# Designing a minibinder against a Sphingomonadaceae DUF1801 protein

The target is a DUF1801 domain-containing protein from Sphingomonadaceae; the sequence used may represent a single domain of it.

Target sequence: MQTAGDRNAASVEAYIDSIDEKRRDEFRAAFDSLSAQVPDGYDLNMTWGFPTFEVPMDVSGPTYNKKPLMFAALAAQKNHLGLYVMCAYMSEDRMARLEQAWKAHGSKLDRGKACIRFKSNDEVPWDAVGREIDLTPAEFADAATKARDEAIGKGKRA

The starting design is a helical minibinder of 76 residues: MSLDDYIKEYSEDFDVDPEELKKLAKSEKFKKEFKKEYGEDLEKYVKEIEKTGSLKKLFQLMQVFEFLASIIKKLQ

The two are predicted to dock like this:
């Protein structure tokens, strides 16, 4: 069993350097692939203990836990890599398209409760990920508000 | 899957002690706040996610557990 990346790392580069040598290059490749797909305007920080693309505070304001809204992230966990793609986790249509894209790519999407799990970068159809996360910070923040309203039943009937 | 299964997965994802997360998630204070905010108790909410496959409910639950994990980390 491999150790997780250092959640106390002060920077993305320090986090990557903390990853077990056997999978550091694999993580770097996945992170570069994700970074290439994330639209402009997100901040990259270590807010949750792994590299996180998050909505700027001046766009969304704080969440109820006083932290920025997570958009996408990548973690080196003990048994897998974790791909956090929040716009898919709040949209059945986006998640369904990703599942089909994994299948078309020759892989099976392994959906956890917070992240999509994978072990090898070649499992992930990164172009399909990019298509599903193509939202500006303002668009994503608005979608997240609507998803919350729907989940708690506060949305108005149309 | 059960609420305990969700707690275990979130404790791994957010790197907190699963027993501390379980204590917090099952505390009377949190249960009351959760029901006030979401209109149903946590176990029923998880059952509805499992029954319907609602990703929007799952997304909200994810944010709730991220919040609980942050409390645990502040208490060290």
């Amino acid at each position: 069993m491999q150790t997780a990346g250092d959640r106390n790392a002060a920077s993305v580069e320090a986090y990557i350097d903390s990853i077990d040598e056997k999978r550091r290059d694999e993580f770097r490749a996945a992170f570069d692939s994700l970074s290439a797909q994330v639209p402009d305007g997100y901040d990259l920080n270590m807010t949750w203990g792994f590299p996180t693309f998050e909505v700027p505070m001046d766009v969304s304001g704080p969440t109820y836990n006083k932290k920025p809204l997570m958009f996408a992230a990548l973690a080196a966990q003990k048994n897998h890599l974790g791909l956090y793609v929040m716009c898919a986790y709040m949209s059945e249509d986006r998640m369904a398209r990703l599942e089909q894209a994994w299948k078309a790519h020759g892989s099976k999407l392994d959906r956890g409760k917070a992240c999509i799990r994978f072990k090898s970068n070649d499992e992930v159809p990164w172009d399909a990920v990019g298509r599903e996360i193509d939202l500006t910070p303002a668009e994503f923040a608005d979608a997240a508000t609507k998803a919350r309203d729907e989940a708690i039943g506060k949305g108005k009937r149309a | 899957m059960s609420l305990d299964d969700y707690i275990k997965e979130y404790s791994e994802d957010f790197d907190v002690d699963p027993e501390e997360l379980k204590k917090l998630a099952k505390s009377e204070k949190f249960k009351k706040e959760f029901k006030k905010e979401y209109g149903e108790d946590l176990e029923k909410y998880v059952k509805e996610i499992e029954k319907t496959g609602s990703l929007k409910k799952l997304f909200q639950l994810m944010q709730v557990f991220e919040f609980l994990a942050s409390i645990i980390k502040k208490l060290q």

The target's site includes a helical surface (Met86, Tyr89, Met90 and residues from Ala144 to Ile152), strands bearing Gln77, Tyr84 and Arg117, and loops bearing Arg7, Trp48, Asn65, Lys67 and Gly112 to Cys115.

All structures and effects described here come from computation, not experiment. Each candidate is made from the parent sequence, the best design so far, and its substitutions carry forward only if it improves on that parent.

## 1. Tyr6 to Leu and Leu55 to Arg

Binder Tyr6 rests against target Lys113, while Leu55 touches target Glu92 and Met95. The predicted verdict on these substitutions is neutral for binding. Leu6 still meets Lys113. Arg55 hydrogen-bonds to the backbone of target Tyr89 but lies near Arg111, where repulsion may offset the new bond.

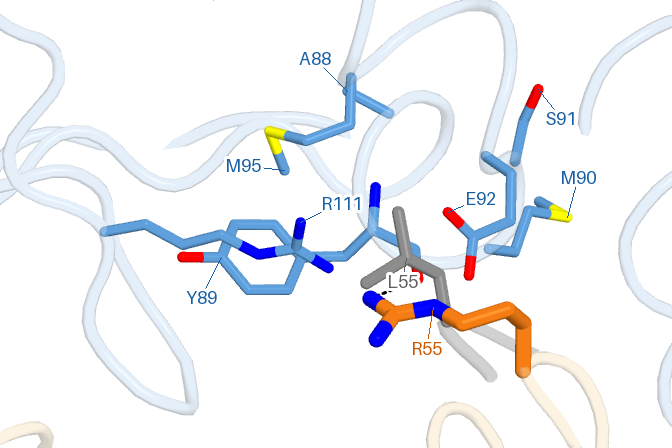
Leu55 to Arg, with the old side chain in gray, the new one in orange, and target residues including Tyr89, Glu92 and Arg111 in blue. Each close-up shows one of several predicted models, with close polar atoms joined by dashes; some don't hold up in repeat predictions, and the text doesn't count them.

## 2. Tyr6 to Leu and Lys56 to Ala

Binder Tyr6 touches target Lys113; Lys56 lies against target Met90 and Ala147 and forms a salt bridge with Glu150. With both substitutions in place, the binder is predicted to match the parent sequence. Leu6 keeps its contact, while Ala56 only grazes the target, suggesting that this salt bridge is dispensable.

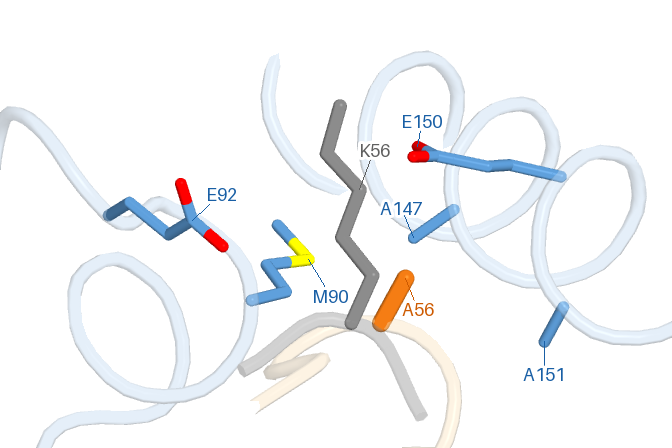
Lys56 to Ala beside target Met90, Ala147 and Glu150.

## 3. Met1 to Tyr and Leu55 to Tyr

Binder Met1 contacts target Lys113, and Leu55 contacts target Glu92 and Met95. Upon substitution, the complex is expected to form about as readily. Tyr1 stays on Lys113. Tyr55 covers target Met90 to Glu92 and hydrogen-bonds to Arg111 but leaves Met95, apparently an even exchange.

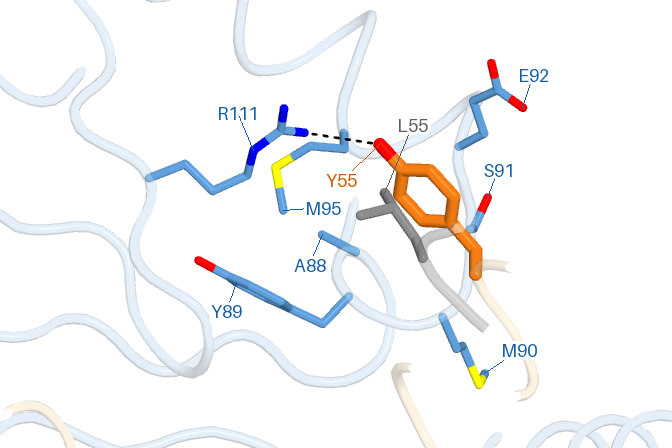
Leu55 to Tyr beside target Met90, Ser91, Glu92 and Arg111.

## 4. Glu9 to Val and Glu50 to Phe

Binder Glu9 and Glu50 form salt bridges with target Arg117 and Lys113, respectively. The computed verdict is destabilizing for binding. No reliable bound arrangement emerges. Removing both acids beside a basic patch is a plausible cause, though their effects cannot be separated.

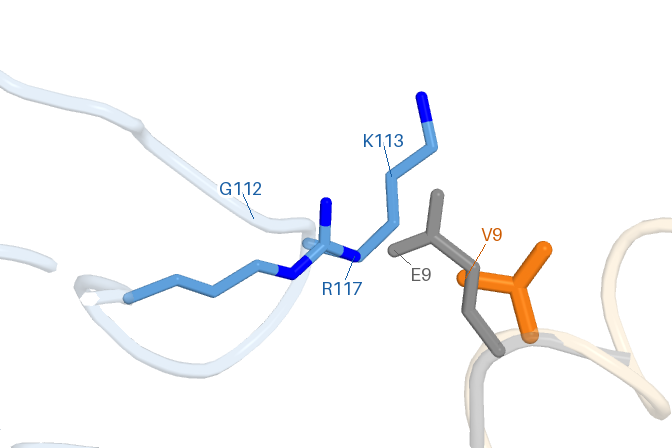
Glu9 to Val near target Gly112, Lys113 and Arg117.

## 5. Tyr38 to Glu

Tyr38, in the binder's third helix, leans on target Ile152. With glutamate in place, the binder roughly equals the parent sequence in the prediction. Glu38 only brushes target Tyr64 and Ile152, and binder Glu37 loses its salt bridge to target Arg148. Tyrosine seems to offer little net benefit here.

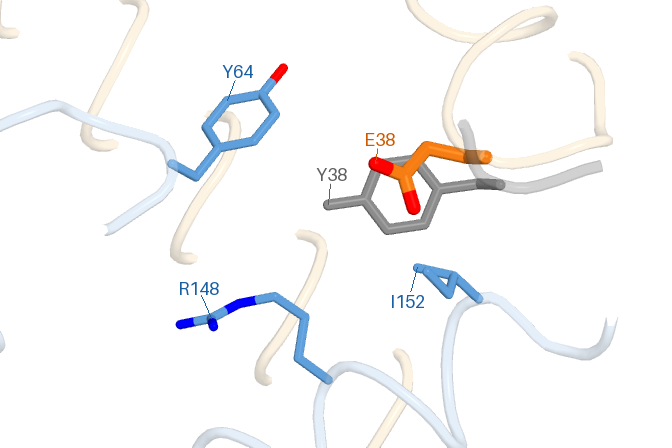
Tyr38 to Glu near target Tyr64, Arg148 and Ile152.

## 6. Tyr6 to Lys and Phe14 to Trp

In the binder's first helix, Tyr6 touches target Lys113 and Phe14 just reaches target Arg7. After these substitutions, the complex is predicted to form less readily. The binder cannot be placed with confidence, so contacts offer no explanation. Repulsion between lysines and crowding by the larger ring are both possible.

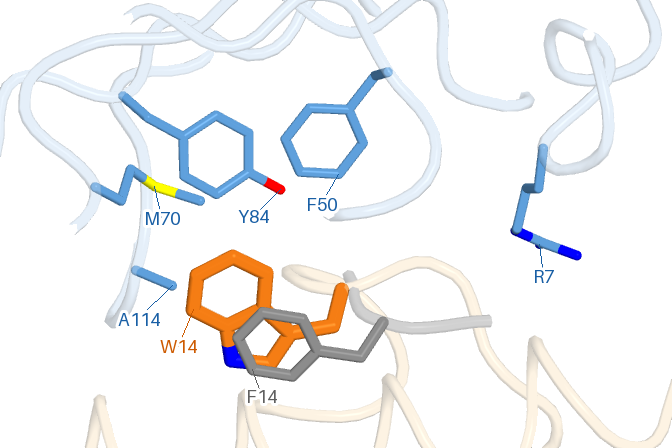
Phe14 to Trp among target Arg7, Phe50, Tyr84 and Ala114.

## 7. Glu50 to Arg and Phe59 to Arg

Binder Glu50 pairs with target Lys113, while Phe59, in the fifth helix, nestles among target Met86, Met90, Ala144 and Ala147. The pair is predicted to destabilize binding. The bound geometry is uncertain, but either arginine could be unfavorable: one would face a like charge, the other a hydrophobic patch.

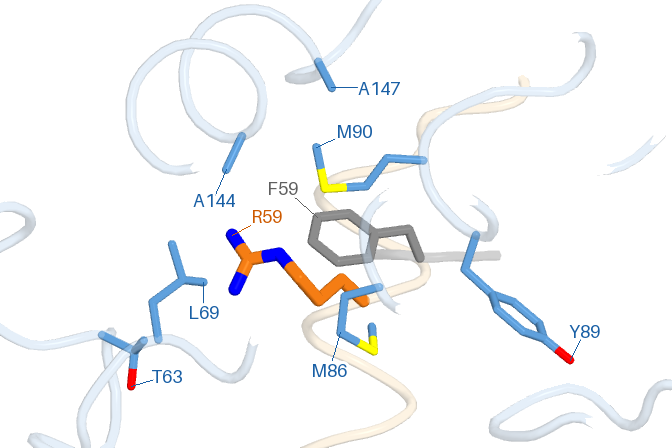
Phe59 to Arg among target Met86, Met90, Ala144 and Ala147.

## 8. Glu66 to Gln and Ser70 to Phe

In the binder's fifth helix, Glu66 touches and hydrogen-bonds to target Trp48, and Ser70 scarcely reaches target Lys67. With both substitutions in place, the binder is predicted to outperform the parent sequence by a wide margin, and both carry forward.

Gln66 stays against Trp48 without the hydrogen bond, and Phe70 lies across Trp48 and Lys67. Elsewhere, binder Phe14 gains contact with target Phe50. Fuller engagement of these loops than serine allows may explain the gain, although neither substitution is tested alone.

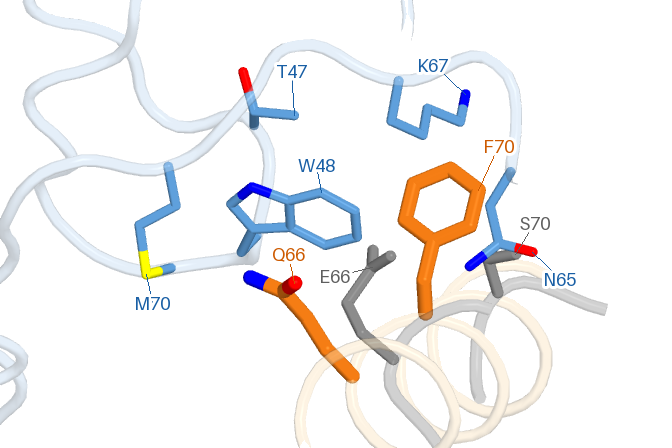
Glu66 to Gln and Ser70 to Phe beside target Trp48, Asn65 and Lys67.

## 9. Phe14 to Tyr and Glu50 to Asp

Binder Phe14 now touches target Phe50, Tyr84 and Ala114, and Glu50 pairs with target Lys113. Upon substitution, the modelled complex forms about as readily. Tyr14 keeps Tyr84 and Ala114, while the shorter Asp50 makes no lasting contact. The salt bridge to Lys113 appears unnecessary.

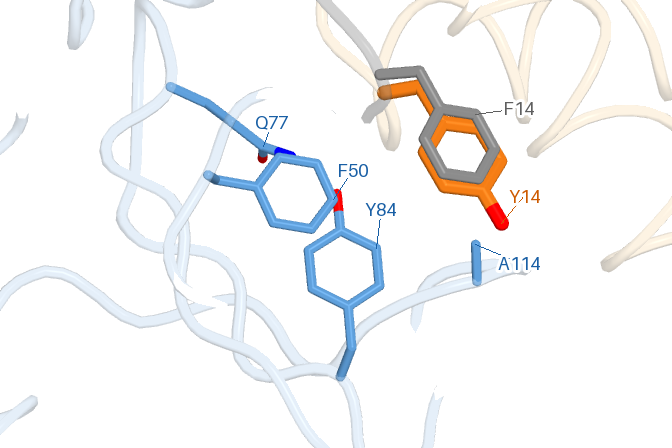
Phe14 to Tyr among target Phe50, Tyr84 and Ala114.

## 10. Lys36 to Leu and Lys56 to Ile

Binder Lys36 has no consistent partner on the target; Lys56 touches target Ala147 and pairs with Glu150. The predicted verdict is destabilizing for binding. Ile56 adds contact with target Met90 and Ala151, but binder Leu55 and Gln60 lose hydrogen bonds to target Glu92 and Arg148. Since alanine is tolerated at position 56, the branched side chain or the Lys36 substitution is a likelier cause than the lost salt bridge.

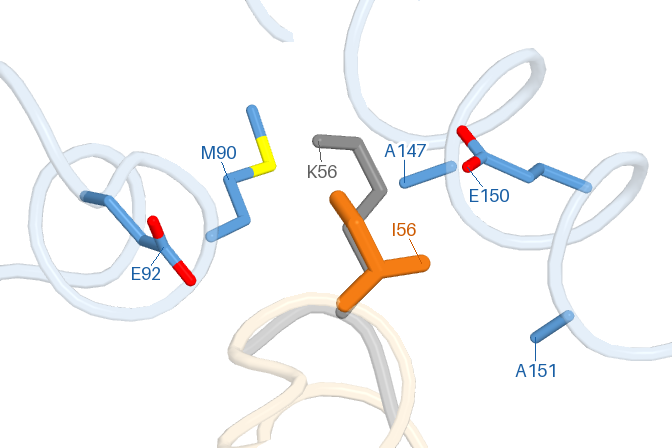
Lys56 to Ile beside target Met90, Ala147, Glu150 and Ala151.

## 11. Asp13 to Leu and Lys57 to Met

Binder Asp13 forms a salt bridge with target Arg117 and hydrogen-bonds to the Ala114 backbone, while its own backbone bonds to Gln77 and Tyr84. Binder Lys57 skims target Ala151. With these substitutions, the binder is predicted to fall far short of the parent sequence.

Met57 rests on Ala151. Leu13 touches Tyr84 and Ala114 and makes a backbone bond to target Arg7, but the earlier polar network disappears, and binder Phe14 leaves target Phe50, Tyr84 and Ala114. Those losses probably outweigh the new contacts.

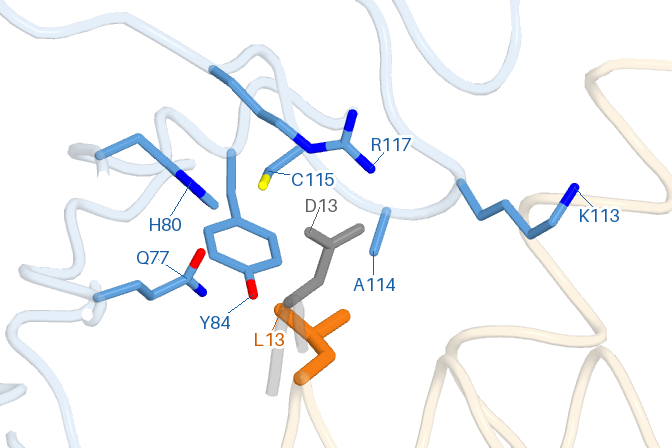
Asp13 to Leu among target Gln77, Tyr84, Ala114 and Arg117.

## 12. Phe67 to Gln

Binder Phe67 lies against target Asn65 and Lys67. Upon this substitution, the complex is expected to form less readily. Gln67 retains only Asn65, and binder Lys73 loses a hydrogen bond to the backbone of target Trp48. The ring probably covers the aliphatic part of target Lys67 better than a flexible amide can.

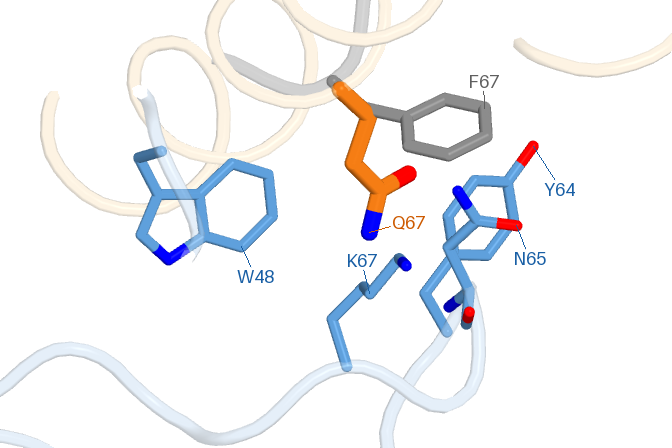
Phe67 to Gln near target Trp48, Asn65 and Lys67.

## 13. Asp15 to Glu and Lys73 to Leu

Asp15, in a binder loop, hydrogen-bonds through its backbone to target Arg7. Binder Lys73 touches the same arginine and bonds to the backbone of target Trp48. The computed verdict is stabilizing for binding, and both substitutions join the parent sequence.

The longer Glu15 adds a salt bridge to Arg7 and reaches target Gln77, while Leu73 stays against Arg7. Together they plausibly suit the arginine by bringing an acid within reach and removing a nearby positive charge.

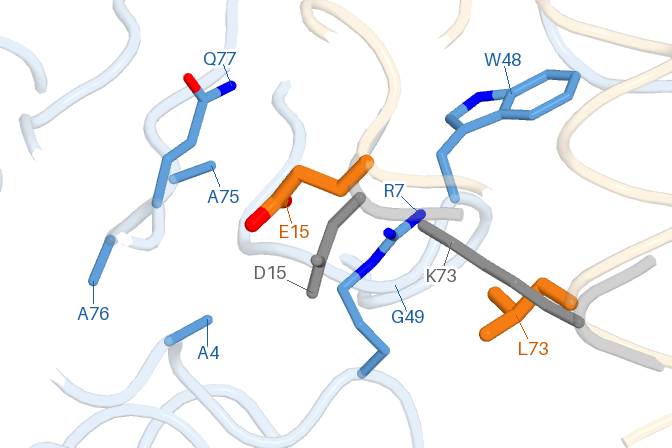
Asp15 to Glu and Lys73 to Leu around target Arg7, Trp48 and Gln77.

## 14. Phe59 to Pro and Gln60 to Leu

Binder Phe59 sits on target Met86 and Met90; Gln60 hydrogen-bonds to target Arg148 and touches Ala151. With both replaced, the binder is predicted to underperform the parent sequence severely. Pro59 keeps only Met90, and Leu60 only Ala151. The lost ring and hydrogen bond may both matter, and proline may also distort the helix.

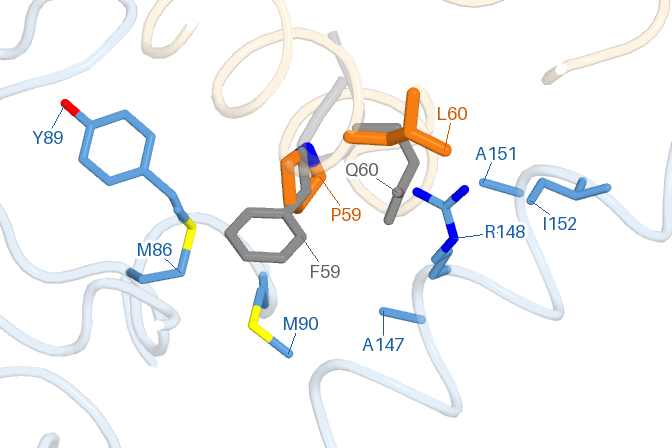
Phe59 to Pro and Gln60 to Leu facing target Met86, Met90, Arg148 and Ala151.

## 15. Asp13 to Tyr and Phe70 to Asp

Binder Asp13 engages target Gln77, Tyr84, Arg117 and the loop from Gly112 to Cys115; Phe70 covers target Trp48 and Lys67. After both substitutions, the complex is predicted to form about as readily.

Tyr13 lies along the same loop and, unlike leucine, keeps polar links to Gln77 and Arg117. Asp70 exchanges ring contacts for a salt bridge with Lys67. Each position seems to have an alternative way to engage the target, though a gain at one could mask a loss at the other.

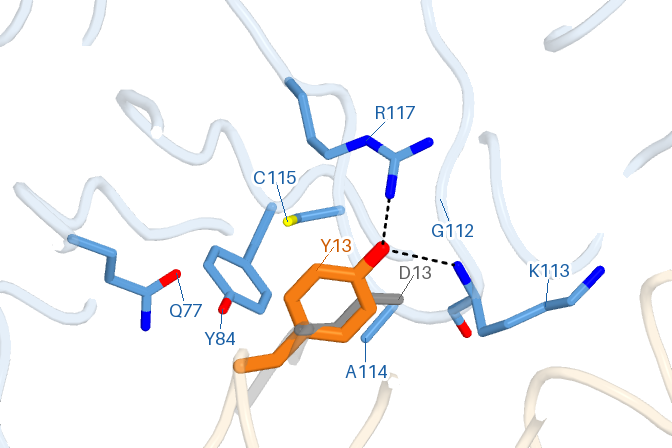
Asp13 to Tyr among target Gln77, Lys113, Ala114 and Arg117.

## 16. Phe59 to Leu

Binder Phe59 presses against target Met86 and Met90. The predicted verdict on leucine is strongly destabilizing for binding. No dependable model of the complex results. Because this substitution stands alone, it suggests that hydrophobicity is insufficient here and that the methionines favor a broad aromatic face.

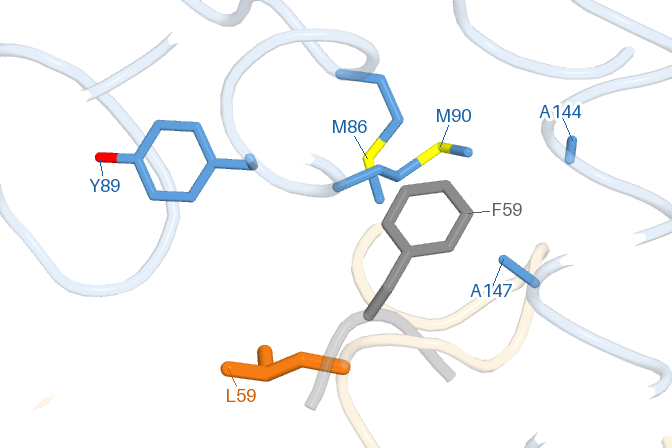
Phe59 to Leu beside target Met86, Tyr89 and Met90.

## 17. Tyr38 to Phe

Binder Tyr38 now touches target Arg148 and Ile152 and hydrogen-bonds to the arginine. With phenylalanine in place, the binder is predicted to outperform the parent sequence, so the substitution is kept. Phe38 holds both neighbors without the hydrogen bond, and binder Met62 gains contact with target Tyr89. The hydroxyl may cost more to remove from water than its bond repays, which would also fit tyrosine doing no better than glutamate earlier.

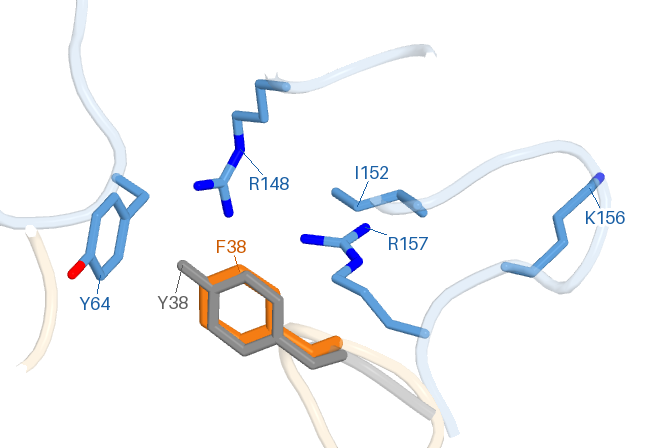
Tyr38 to Phe near target Tyr64, Arg148 and Ile152.

## 18. Tyr45 to His and Leu73 to His

Tyr45, in the binder's fourth helix, lightly contacts target Ala151, and Leu73 rests on target Arg7. Upon substitution, the complex is expected to form far less readily. His45 has no persistent target contact. His73 still meets Arg7, but binder Glu15 loses its salt bridge there. A disturbed Arg7 site or poorer packing within the binder could be responsible.

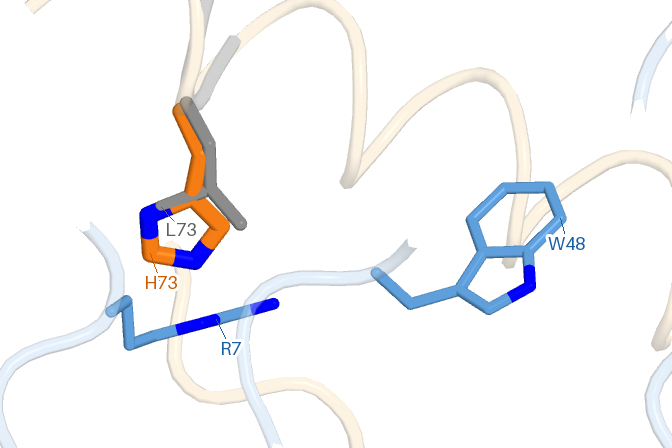
Leu73 to His beside target Arg7 and Trp48.

## 19. Pro18 to Ala and Phe59 to Tyr

Pro18, in the binder's second helix, makes no regular target contact; Phe59 touches target Met86, Tyr89 and Met90. The computed verdict is destabilizing for binding. Ala18 likewise has no partner, while Tyr59 keeps the methionines and exchanges Tyr89 for target Ala144. Its hydroxyl may suit this nonpolar patch poorly, though an effect of Ala18 on the fold cannot be excluded.

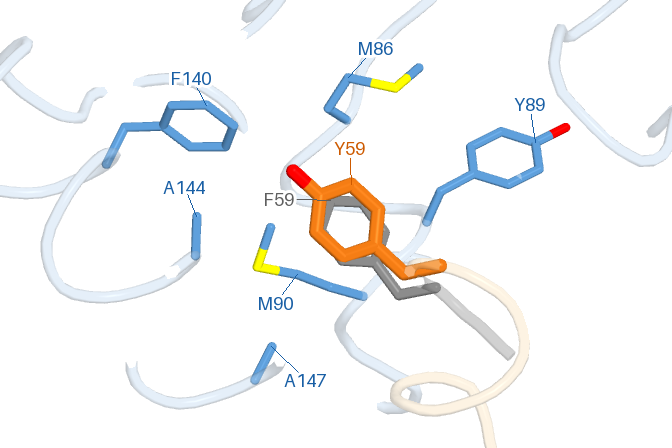
Phe59 to Tyr among target Met86, Tyr89, Met90 and Ala144.

## The resulting design

The best design overall is candidate 17, predicted to be far better than the start. It carries Asp15 to Glu, Tyr38 to Phe, Glu66 to Gln, Ser70 to Phe and Lys73 to Leu, and its interface is modelled with confidence.

Final sequence: MSLDDYIKEYSEDFEVDPEELKKLAKSEKFKKEFKKEFGEDLEKYVKEIEKTGSLKKLFQLMQVFQFLAFIILKLQ

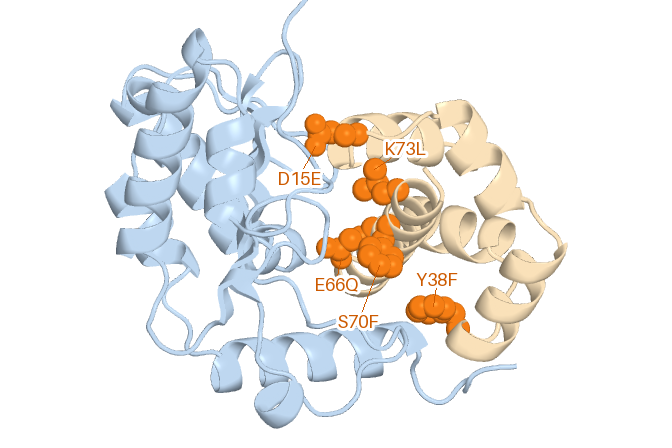
The whole final complex, with the target in pale blue, the binder in pale orange and side chains that differ from the start as orange spheres.

## What this target wants from a binder

The predictions favor phenylalanine at binder position 59 against target Met86, Tyr89 and Met90, at position 67 against target Asn65 and Lys67, and at position 38 against target Arg148 and Ile152. Each preference is supported by a substitution made alone. Binder Gln66 and Phe70 are strongly favored as a pair beside target Trp48, although Asp70 is tolerated alongside Tyr13.

On the polar side, the predictions favor a residue at binder position 13 that can bond to target Arg117 while lying along the Gly112 to Cys115 loop. Around target Arg7, they favor binder Glu15 together with the nonpolar Leu73. Binder positions 1 and 55 appear permissive, and the salt bridges from positions 50 and 56 seem optional.

The clearest things to avoid are replacing binder Phe59, even with leucine, and trading Phe67 for glutamine. Paired substitutions also argue, less directly, against leucine at position 13, isoleucine at 56, histidines at 45 and 73, lysine at 6 with tryptophan at 14, and removing the acids at 9 and 50 together.